User: How can a nanobody cover a site where greasy helical side chains lie beside lysines, an aspartate and a short loop? It has to bury the former while satisfying the polar groups. The target is a bacterial DUF4296 domain-containing protein, possibly one domain of it.

Target: MFQEFFLKKMLQSKGVSADQIDFFLDLIKKNPDLFQKIASEIEQKMKSEGKSEMQAAQEVMGKYKDDLAKIASK

Starting nanobody: EVQLVESGGGVVQPGRSLRLSCAASGFTFDLYFMHWVRQAPGKGLEWIGNIAIFGIATYNPSLKSLVTISRDDSTNTLYLQMNSLRAEDTAIYYCARSRTRYGDFDYWGKGTLVTVSS

The two are predicted to dock like this:
Amino acid sequence: MFQEFFLKKMLQSKGVSADQIDFFLDLIKKNPDLFQKIASEIEQKMKSEGKSEMQAAQEVMGKYKDDLAKIASK
Amino acid sequence: EVQLVESGGGVVQPGRSLRLSCAASGFTFDLYFMHWVRQAPGKGLEWIGNIAIFGIATYNPSLKSLVTISRDDSTNTLYLQMNSLRAEDTAIYYCARSRTRYGDFDYWGKGTLVTVSS
């Protein structure tokens, strides 16, 4: 997954643990279309609003947190 | 330097709801799994659930319909919402920190006692 690689690198650069990164990789495998949408929205926020990767990720992940939690519970 | 302080416990009637808080300090709160664990009198530890970065929570399947875990990274606070409390929910409730999803809790709070009694 191309989007998976970029999300992994972003999280690594901010000091997110390997176990949390693995958690997100498992979520990507379960719903790749949602994660492609998330990655796209993160990129758009960075470009249009001038936000850092982590700020944009927090906002977009927060928007979809209930959807992500449903995936994680399976 | 790392501190986890639970609050919000007390005596509550069956069927009521209760929200517990865990105030965190001394570390970068939003980079860790945060967990709730409870211990009923005379019983072992029971994992309630955790919450990952970005607020993504996972629960013990036996408790999933009864509890909600949330975090507020702007105030470094972890929350546990409990609904429809029963006598069996009487326990000391702990918050804990880990770098791993499945345990290896490196810091624990002192706990807050919840007693569910009519």
């Amino acid at each position: 997954m191309f989007q998976e690689f970029f999300l992994k690198k972003m999280l690594q650069s901010k000091g997110v643990s390997a176990d949390q990164i693995d958690f997100f990789l498992d979520l990507i495998k379960k719903n790749p279309d949602l994660f492609q949408k998330i990655a796209s929205e993160i990129e758009q926020k960075m470009k249009s609003e001038g936000k850092s990767e982590m700020q944009a990720a927090q906002e977009v992940m927060g928007k979809y947190k209930d959807d992500l939690a449903k995936i994680a519970s399976k | 330097e790392v501190q986890l302080v639970e609050s919000g416990g007390g005596v509550v009637q069956p069927g009521r709801s209760l929200r517990l808080s865990c105030a965190a300090s001394g570390f970068t709160f939003d980079l860790y799994f945060m967990h709730w664990v409870r211990q009923a009198p005379g019983k072992g530890l029971e994992w309630i659930g955790n919450i990952a970065i970005f607020g993504i929570a996972t629960y013990n399947p036996s408790l999933k319909s009864l509890v909600t875990i949330s975090r507020d990274d702007s105030t470094n606070t972890l929350y546990l919402q409990m609904n429809s409390l029963r006598a069996e929910d009487t326990a000391i409730y702990y918050c804990a920190r880990s770098r791993t999803r499945y345990g290896d809790f490196d810091y624990w709070g002192k706990g807050t006692l919840v007693t569910v009694s009519s």

Reply: Every structure and binding outcome here comes from computation, not measurement. Numbering runs sequentially along each chain, without an antibody scheme. Of the binder's three recognition loops, CDR2 initially covers target Phe23, Phe24 and their hydrophobic neighbours, CDR1 meets target Val16, Asp19 and Gln20, and CDR3 reaches target Ser17, Asp19 and Phe23.

User: What do p.Arg99Gln and p.Thr100Arg in CDR3 do?

Reply: Computed binding goes up, and both mutations are kept. Binder Gln99 preserves the backbone hydrogen bond to target Ser17. Where threonine only rests against target Asp19, the positive arginine adds a salt bridge, a plausible contributor, though neither mutation is tested alone.

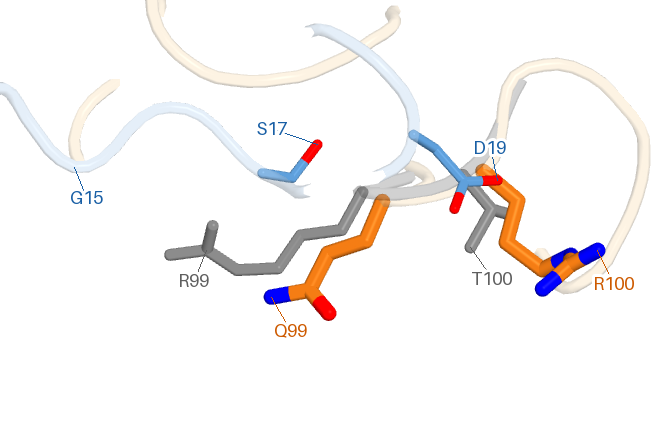
Mutations p.Arg99Gln and p.Thr100Arg, old side chains gray and new orange, with target Gly15, Ser17 and Asp19 in blue. These views use one predicted model apiece and draw its polar contacts as dashes; the discussion ignores those that don't recur across predictions.

User: And adding p.Leu31Ile in CDR1 with p.Ile56Val in CDR2?

Reply: Computed binding goes up, making this the best design so far. Binder Ile31 retains the backbone bond to target Gln20 and lies against Lys14 and Val16. The smaller Val56 keeps its hydrophobic partners and adds target Lys65, while binder Ala52 gains target Phe24. Together they may fit more snugly.

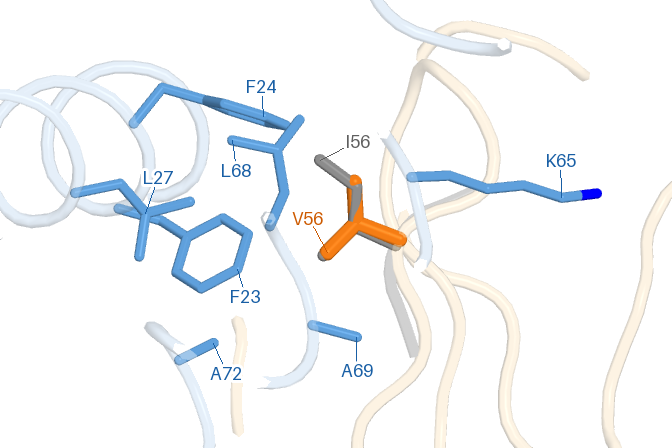
Mutation p.Ile56Val among target Phe23, Phe24, Lys65, Leu68 and Ala69.

User: What about p.Asp30Glu and p.Ile31Tyr in CDR1, with p.Gln99Arg?

Reply: Computed binding goes down, so they are dropped. Binder Tyr31 adds a hydrogen bond to the backbone of target Lys14, but Glu30 loses aspartate's salt bridge to that lysine and hydrogen bond to target Gln58. The longer acid may misplace its charge.

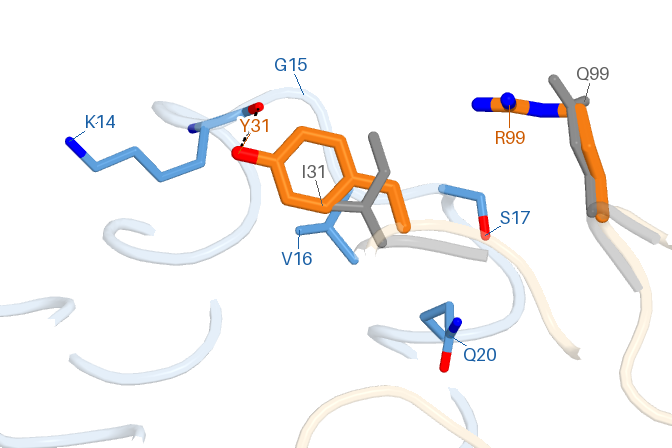
Mutations p.Ile31Tyr and p.Gln99Arg beside target Lys14, Val16, Ser17 and Gln20.

User: How do p.Ile53Leu and p.Phe54Leu in CDR2 fare with p.Arg101Val in CDR3?

Reply: Computed binding goes down sharply, and no reliable complex emerges. In the best design so far, binder Ile53 meets target Gln20 and Phe24, Phe54 sits among target Leu11, Phe24 and Met61, and Arg101 covers target Phe23. Reshaping all three may leave too much uncovered.

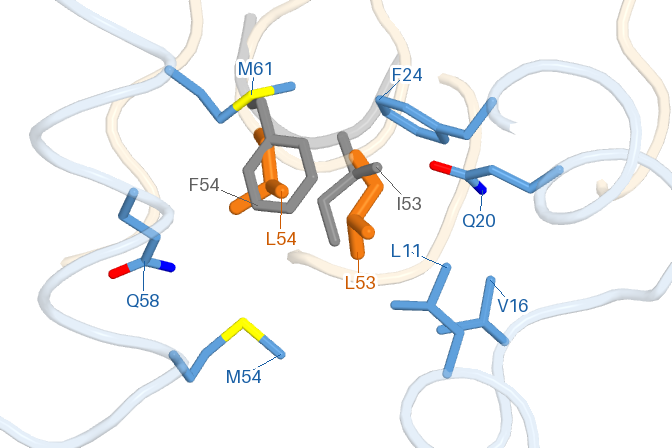
Mutations p.Phe54Leu and p.Ile53Leu near target Leu11, Gln20, Phe24 and Met61.

User: Suppose the design takes p.Ile31Trp and p.Tyr32Asp in CDR1, plus p.Arg101Val?

Reply: Again computed binding goes down steeply, with the binder's placement uncertain. Tryptophan may crowd the target loop, aspartate puts charge near target Gln20, and valine cannot mimic arginine's hydrogen bond to the backbone of target Ala72. Any could matter.

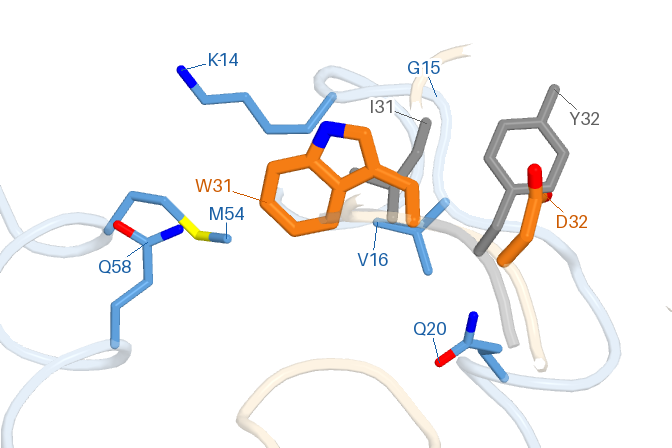
Mutations p.Ile31Trp and p.Tyr32Asp near target Lys14, Val16 and Gln20.

User: What happens with p.Ile31Leu and p.Phe54Tyr?

Reply: Computed binding goes down a long way. The original residues meet the target loop and the hydrophobic patch around target Met61. Both replacements are chemically modest, and without a dependable model, contacts cannot explain the drop.

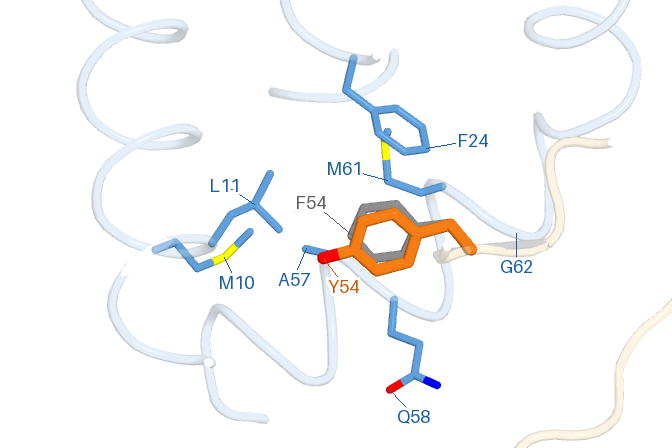
Mutation p.Phe54Tyr among target Leu11, Phe24, Gln58 and Met61.

User: And p.Ile31Leu with p.Gly55Leu in CDR2?

Reply: That sends computed binding far down. Binder Leu55 leans on target Lys65, which glycine only grazes, but Val56 loses that contact, and Leu31 leaves target Lys14 and Val16. CDR2 may need glycine's backbone freedom.

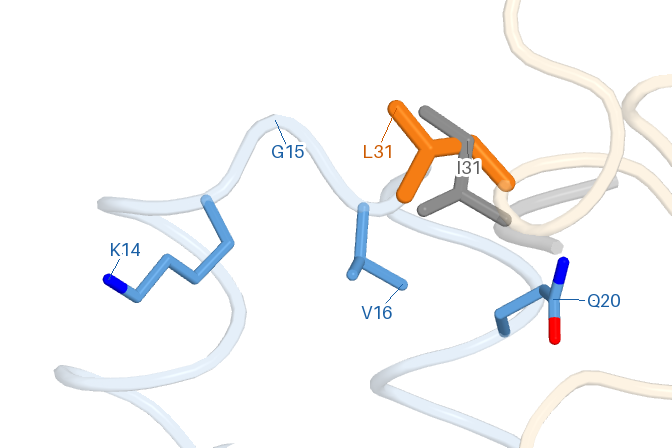
Mutation p.Ile31Leu beside target Lys14, Gly15, Val16 and Gln20.

User: What of p.Ile31Met and p.Gly55Pro?

Reply: Computed binding goes down heavily. Binder Met31 keeps target Val16 but loses Lys14 and the backbone bond to Gln20. Binder Ile53 gains target Val16, while Val56 loses target Lys65. Proline adds little contact and may strain the loop.

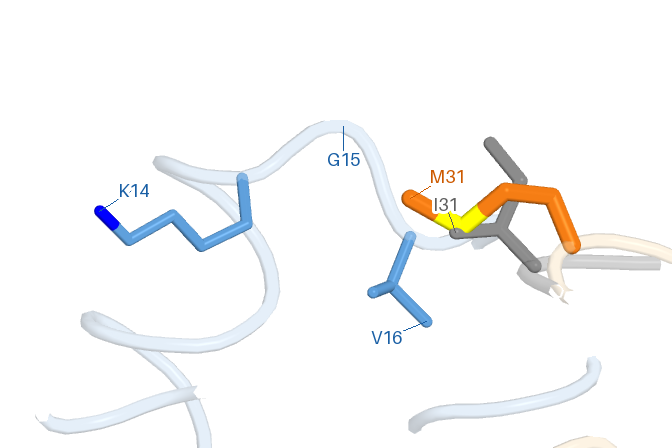
Mutation p.Ile31Met beside target Lys14, Gly15 and Val16.

User: How about p.Ile31Leu, p.Ala52Val and p.Gln99Tyr, one in each loop?

Reply: Computed binding goes down greatly. Binder Val52 adds target Gln20, and Tyr32 and Thr58 also gain contacts. However, Tyr99 loses the backbone bond to target Ser17, Asp30 its bond to target Gln58, and Arg100 its packing against target Asp19. The gains apparently cannot offset these losses at the polar rim.

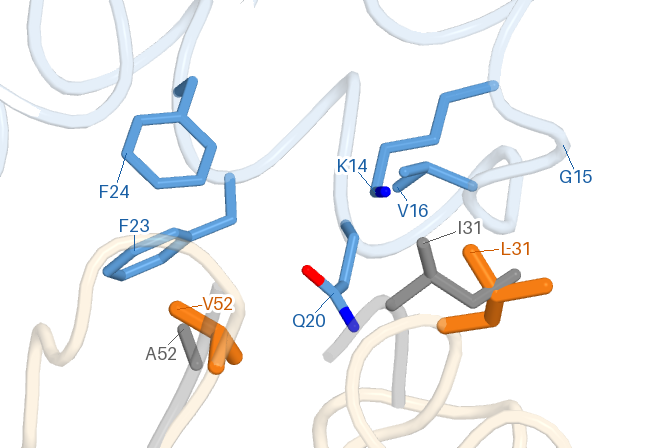
Mutations p.Ile31Leu and p.Ala52Val with target Lys14, Gln20, Phe23 and Phe24.

User: What follows from p.Tyr32Asn and p.Gly55Glu?

Reply: Computed binding goes down. Binder position 32 stays marginal, and Glu55 forms a salt bridge with target Lys65. Meanwhile Val56 loses that lysine and Asp30 its bond to target Gln58, so the new charge pair may come at the cost of fit.

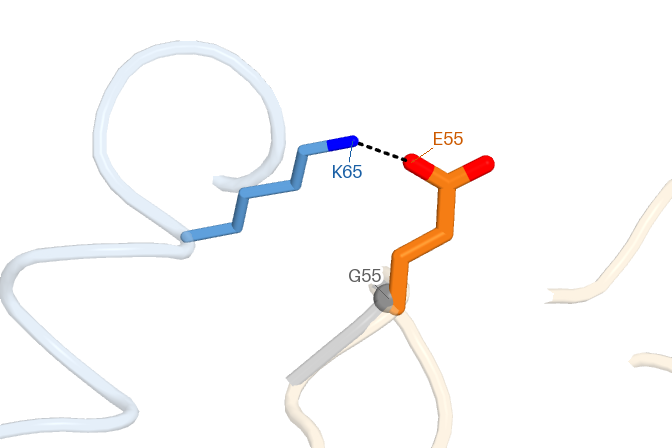
Mutation p.Gly55Glu beside target Lys65.

User: And p.Phe54Gly and p.Thr58Asp in CDR2, with p.Arg101Ser?

Reply: Computed binding goes down drastically, leaving no trustworthy arrangement. Glycine removes the ring against target Phe24 and Met61, and serine lacks arginine's reach across target Phe23, probably sacrificing buried surface. Binder Thr58 only skims target Ala72, so its part is unclear.

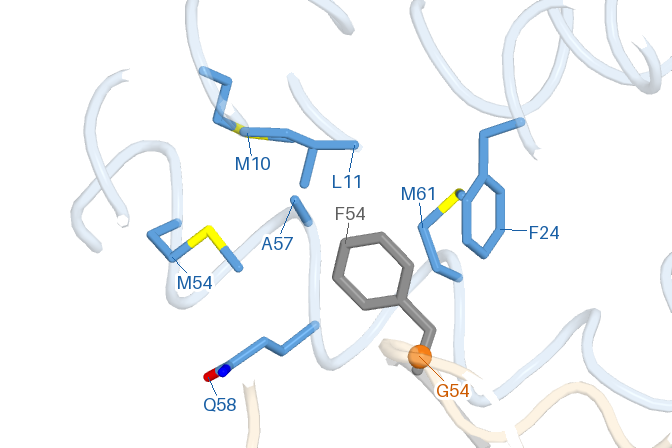
Mutation p.Phe54Gly, overlaid on the earlier design's pose, with target Leu11, Phe24 and Met61.

User: What about p.Thr28Glu in CDR1 with p.Ile31Leu and p.Phe54Tyr?

Reply: Computed binding goes up, and this becomes the best design so far. Binder Leu31 meets target Lys14 and Gly15, while Ile53 picks up target Val16. Tyr54 keeps target Leu11, Phe24, Gln58 and Met61 but gives up Met54 and Ala57, and binder Asp30 loses its bond to target Gln58. Only Glu28 separates this design from the earlier pair that fares so poorly, yet like threonine it has no stable target contact. Long-range attraction to the target's lysines is conceivable, but contacts do not explain the reversal.

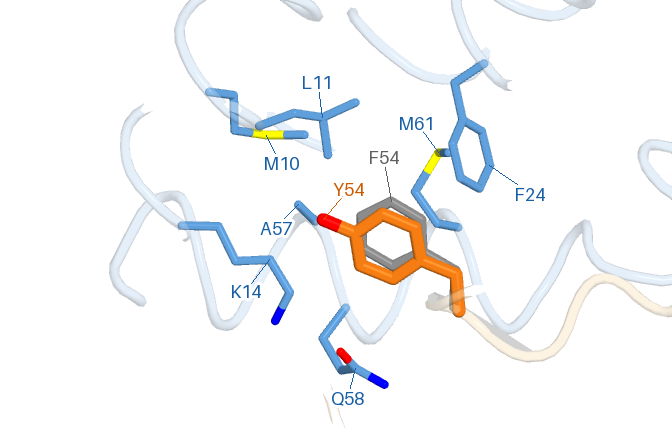
Mutation p.Phe54Tyr with target Leu11, Lys14, Phe24, Gln58 and Met61.

User: From there, what do p.Leu31Tyr and p.Tyr54Phe give?

Reply: Computed binding goes down sharply. Binder Phe54 regains target Met54 and Ala57, and Tyr31 also reaches that methionine. But Asp30 trades its salt bridge with target Lys14 for a bond to Gln58, and binder Ile53 loses target Lys14 and Val16. The bulky Tyr31 may displace its neighbours.

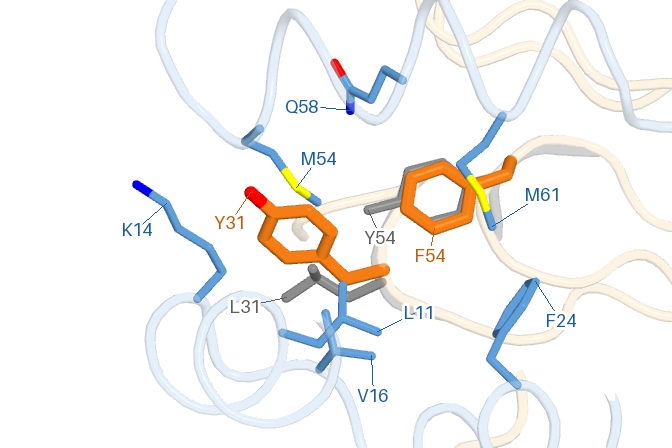
Mutations p.Tyr54Phe and p.Leu31Tyr among target Lys14, Val16, Phe24 and Met54.

User: And p.Leu31Tyr and p.Tyr54Phe together with p.Ile53Leu?

Reply: Against the best design so far, computed binding again goes far down. Binder Tyr31 bonds to the backbone of target Lys14 and Phe54 regains target Ala57, but Leu53 lacks isoleucine's contacts with target Lys14 and Val16. Binder Arg101 also swaps its bond to target Asp19 for one to Ala72. Leucine offers no evident rescue.

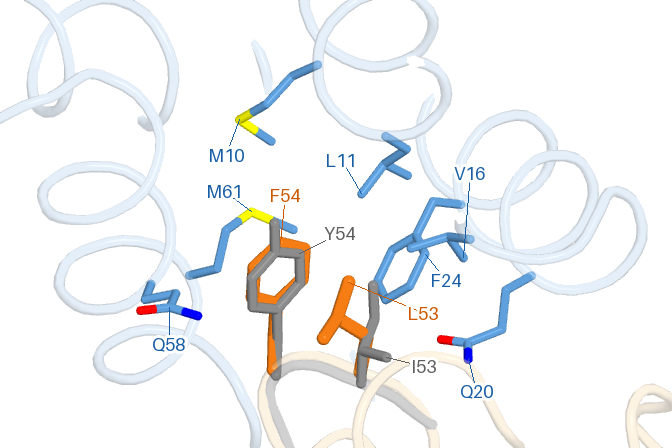
Mutations p.Tyr54Phe and p.Ile53Leu near target Val16, Gln20, Phe24 and Met61.

User: How does a design with p.Asp30Trp and p.Thr58Phe do?

Reply: Its computed binding goes down steeply, and it cannot be placed reliably. Tryptophan cannot form aspartate's salt bridge with target Lys14, and phenylalanine may be too large beside target Ala72.

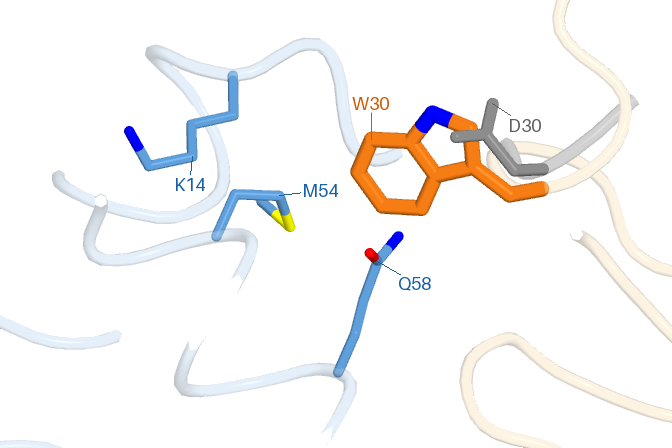
Mutation p.Asp30Trp near target Lys14, Met54 and Gln58.

User: What about p.Val56Ile, p.Gln99Lys and p.Arg101Tyr?

Reply: They take computed binding a long way down. Binder Ile56 exchanges target Phe23 for Lys65. Binder Lys99 loses the backbone bond to target Ser17, and Tyr101 keeps target Phe23 but loses the backbone bond to Asp19. CDR3 seems less well anchored.

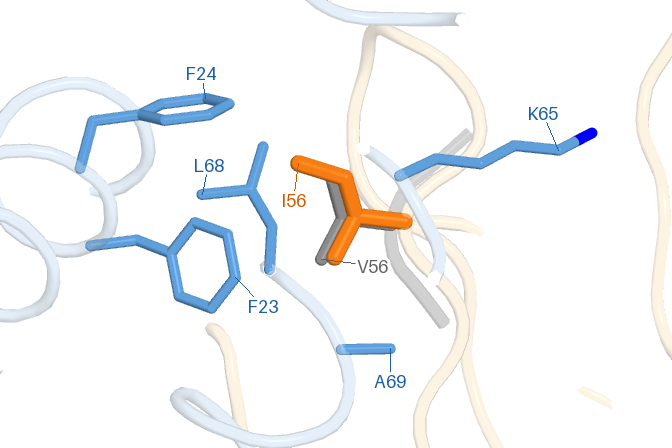
Mutation p.Val56Ile among target Phe23, Phe24, Lys65, Leu68 and Ala69.

User: And p.Asp30Glu, p.Gly55Gln and p.Arg101Val?

Reply: Computed binding goes down greatly, with no credible complex to inspect. The mutations may disturb the salt bridge to target Lys14, the shape of CDR2 and the cover over target Phe23 all at once.

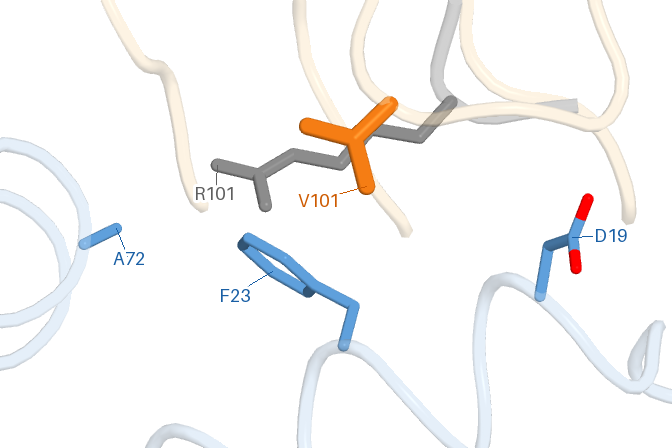
Mutation p.Arg101Val near target Asp19, Phe23 and Ala72.

User: What comes of p.Phe33Ser in CDR1 with p.Tyr54Glu?

Reply: Computed binding goes down heavily, and the binder's position is unresolved. Serine removes the ring lying against target Asp19 and Gln20. Glutamate would put charge among target Leu11, Phe24 and Met61, where shedding its water is probably costly.

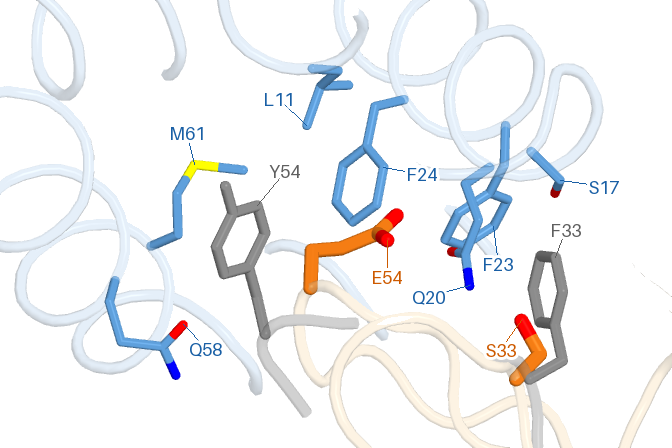
Mutations p.Tyr54Glu and p.Phe33Ser, overlaid on the earlier design's pose, with target Leu11, Gln20, Phe24 and Met61.

User: And p.Asp30Glu with p.Tyr54Phe?

Reply: Computed binding goes down. Binder Phe54 recovers target Met54 and Ala57, but Glu30 loses the salt bridge to target Lys14, and binder Leu31 and Ile53 lose that lysine too. The shorter aspartate may hold it where both can reach it.

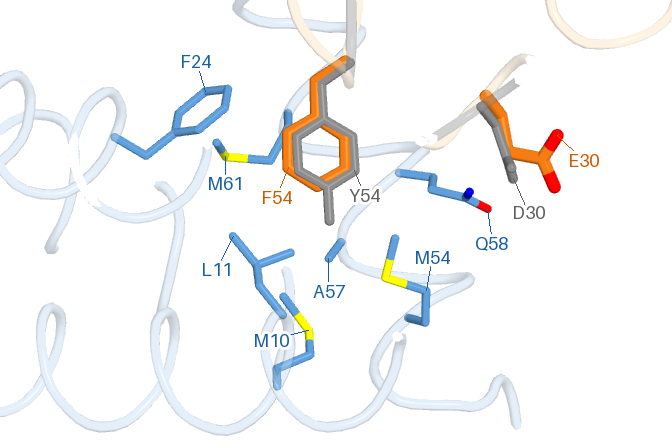
Mutations p.Tyr54Phe and p.Asp30Glu with target Phe24, Met54, Ala57 and Gln58.

User: Which design is best overall?

Reply: The one carrying p.Thr28Glu, p.Phe54Tyr, p.Ile56Val, p.Arg99Gln and p.Thr100Arg, with position 31 back at leucine. Computed binding goes up greatly from the start, though the predicted interface is only moderately certain.

Final nanobody: EVQLVESGGGVVQPGRSLRLSCAASGFEFDLYFMHWVRQAPGKGLEWIGNIAIYGVATYNPSLKSLVTISRDDSTNTLYLQMNSLRAEDTAIYYCARSQRRYGDFDYWGKGTLVTVSS

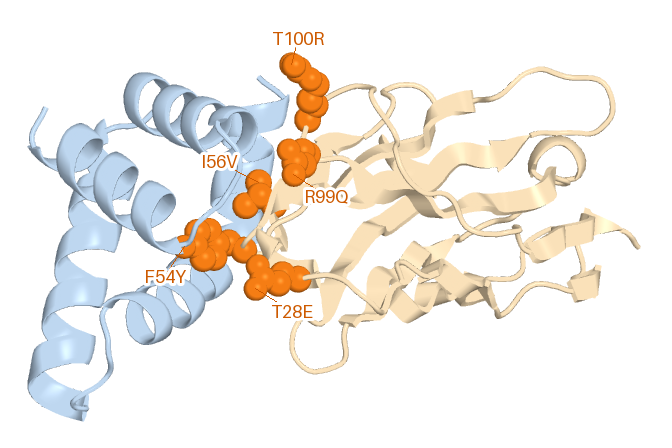
The whole final complex, target pale blue and binder pale orange, with side chains that differ from the start as orange spheres.

User: So what does this target want from a binder?

Reply: The predictions favor a largely hydrophobic CDR2 over target Leu11, Phe23, Phe24, Met61 and Leu68, with small Ala52, branched Ile53, an aromatic ring at 54, flexible Gly55 and compact Val56 on the binder.

Around that core, they favor binder Asp30 pairing with target Lys14, leucine or isoleucine at 31, and Phe33 against target Asp19 and Gln20. The backbone bonds from binder positions 31 and 53 hold target Gln20. In CDR3, Gln99 bonds through the backbone to target Ser17, Arg100 meets target Asp19, and Arg101 spans target Asp19 and Phe23. Binder Glu28 is favored alongside Leu31 and Tyr54, for unclear reasons.

The predictions disfavor designs that replace binder Asp30, Gly55 or Arg101, put large rings at 31, or remove the ring at 54. Because the mutations come in groups, these preferences are inferences, but added contacts repeatedly fail to raise computed binding when existing polar links are lost.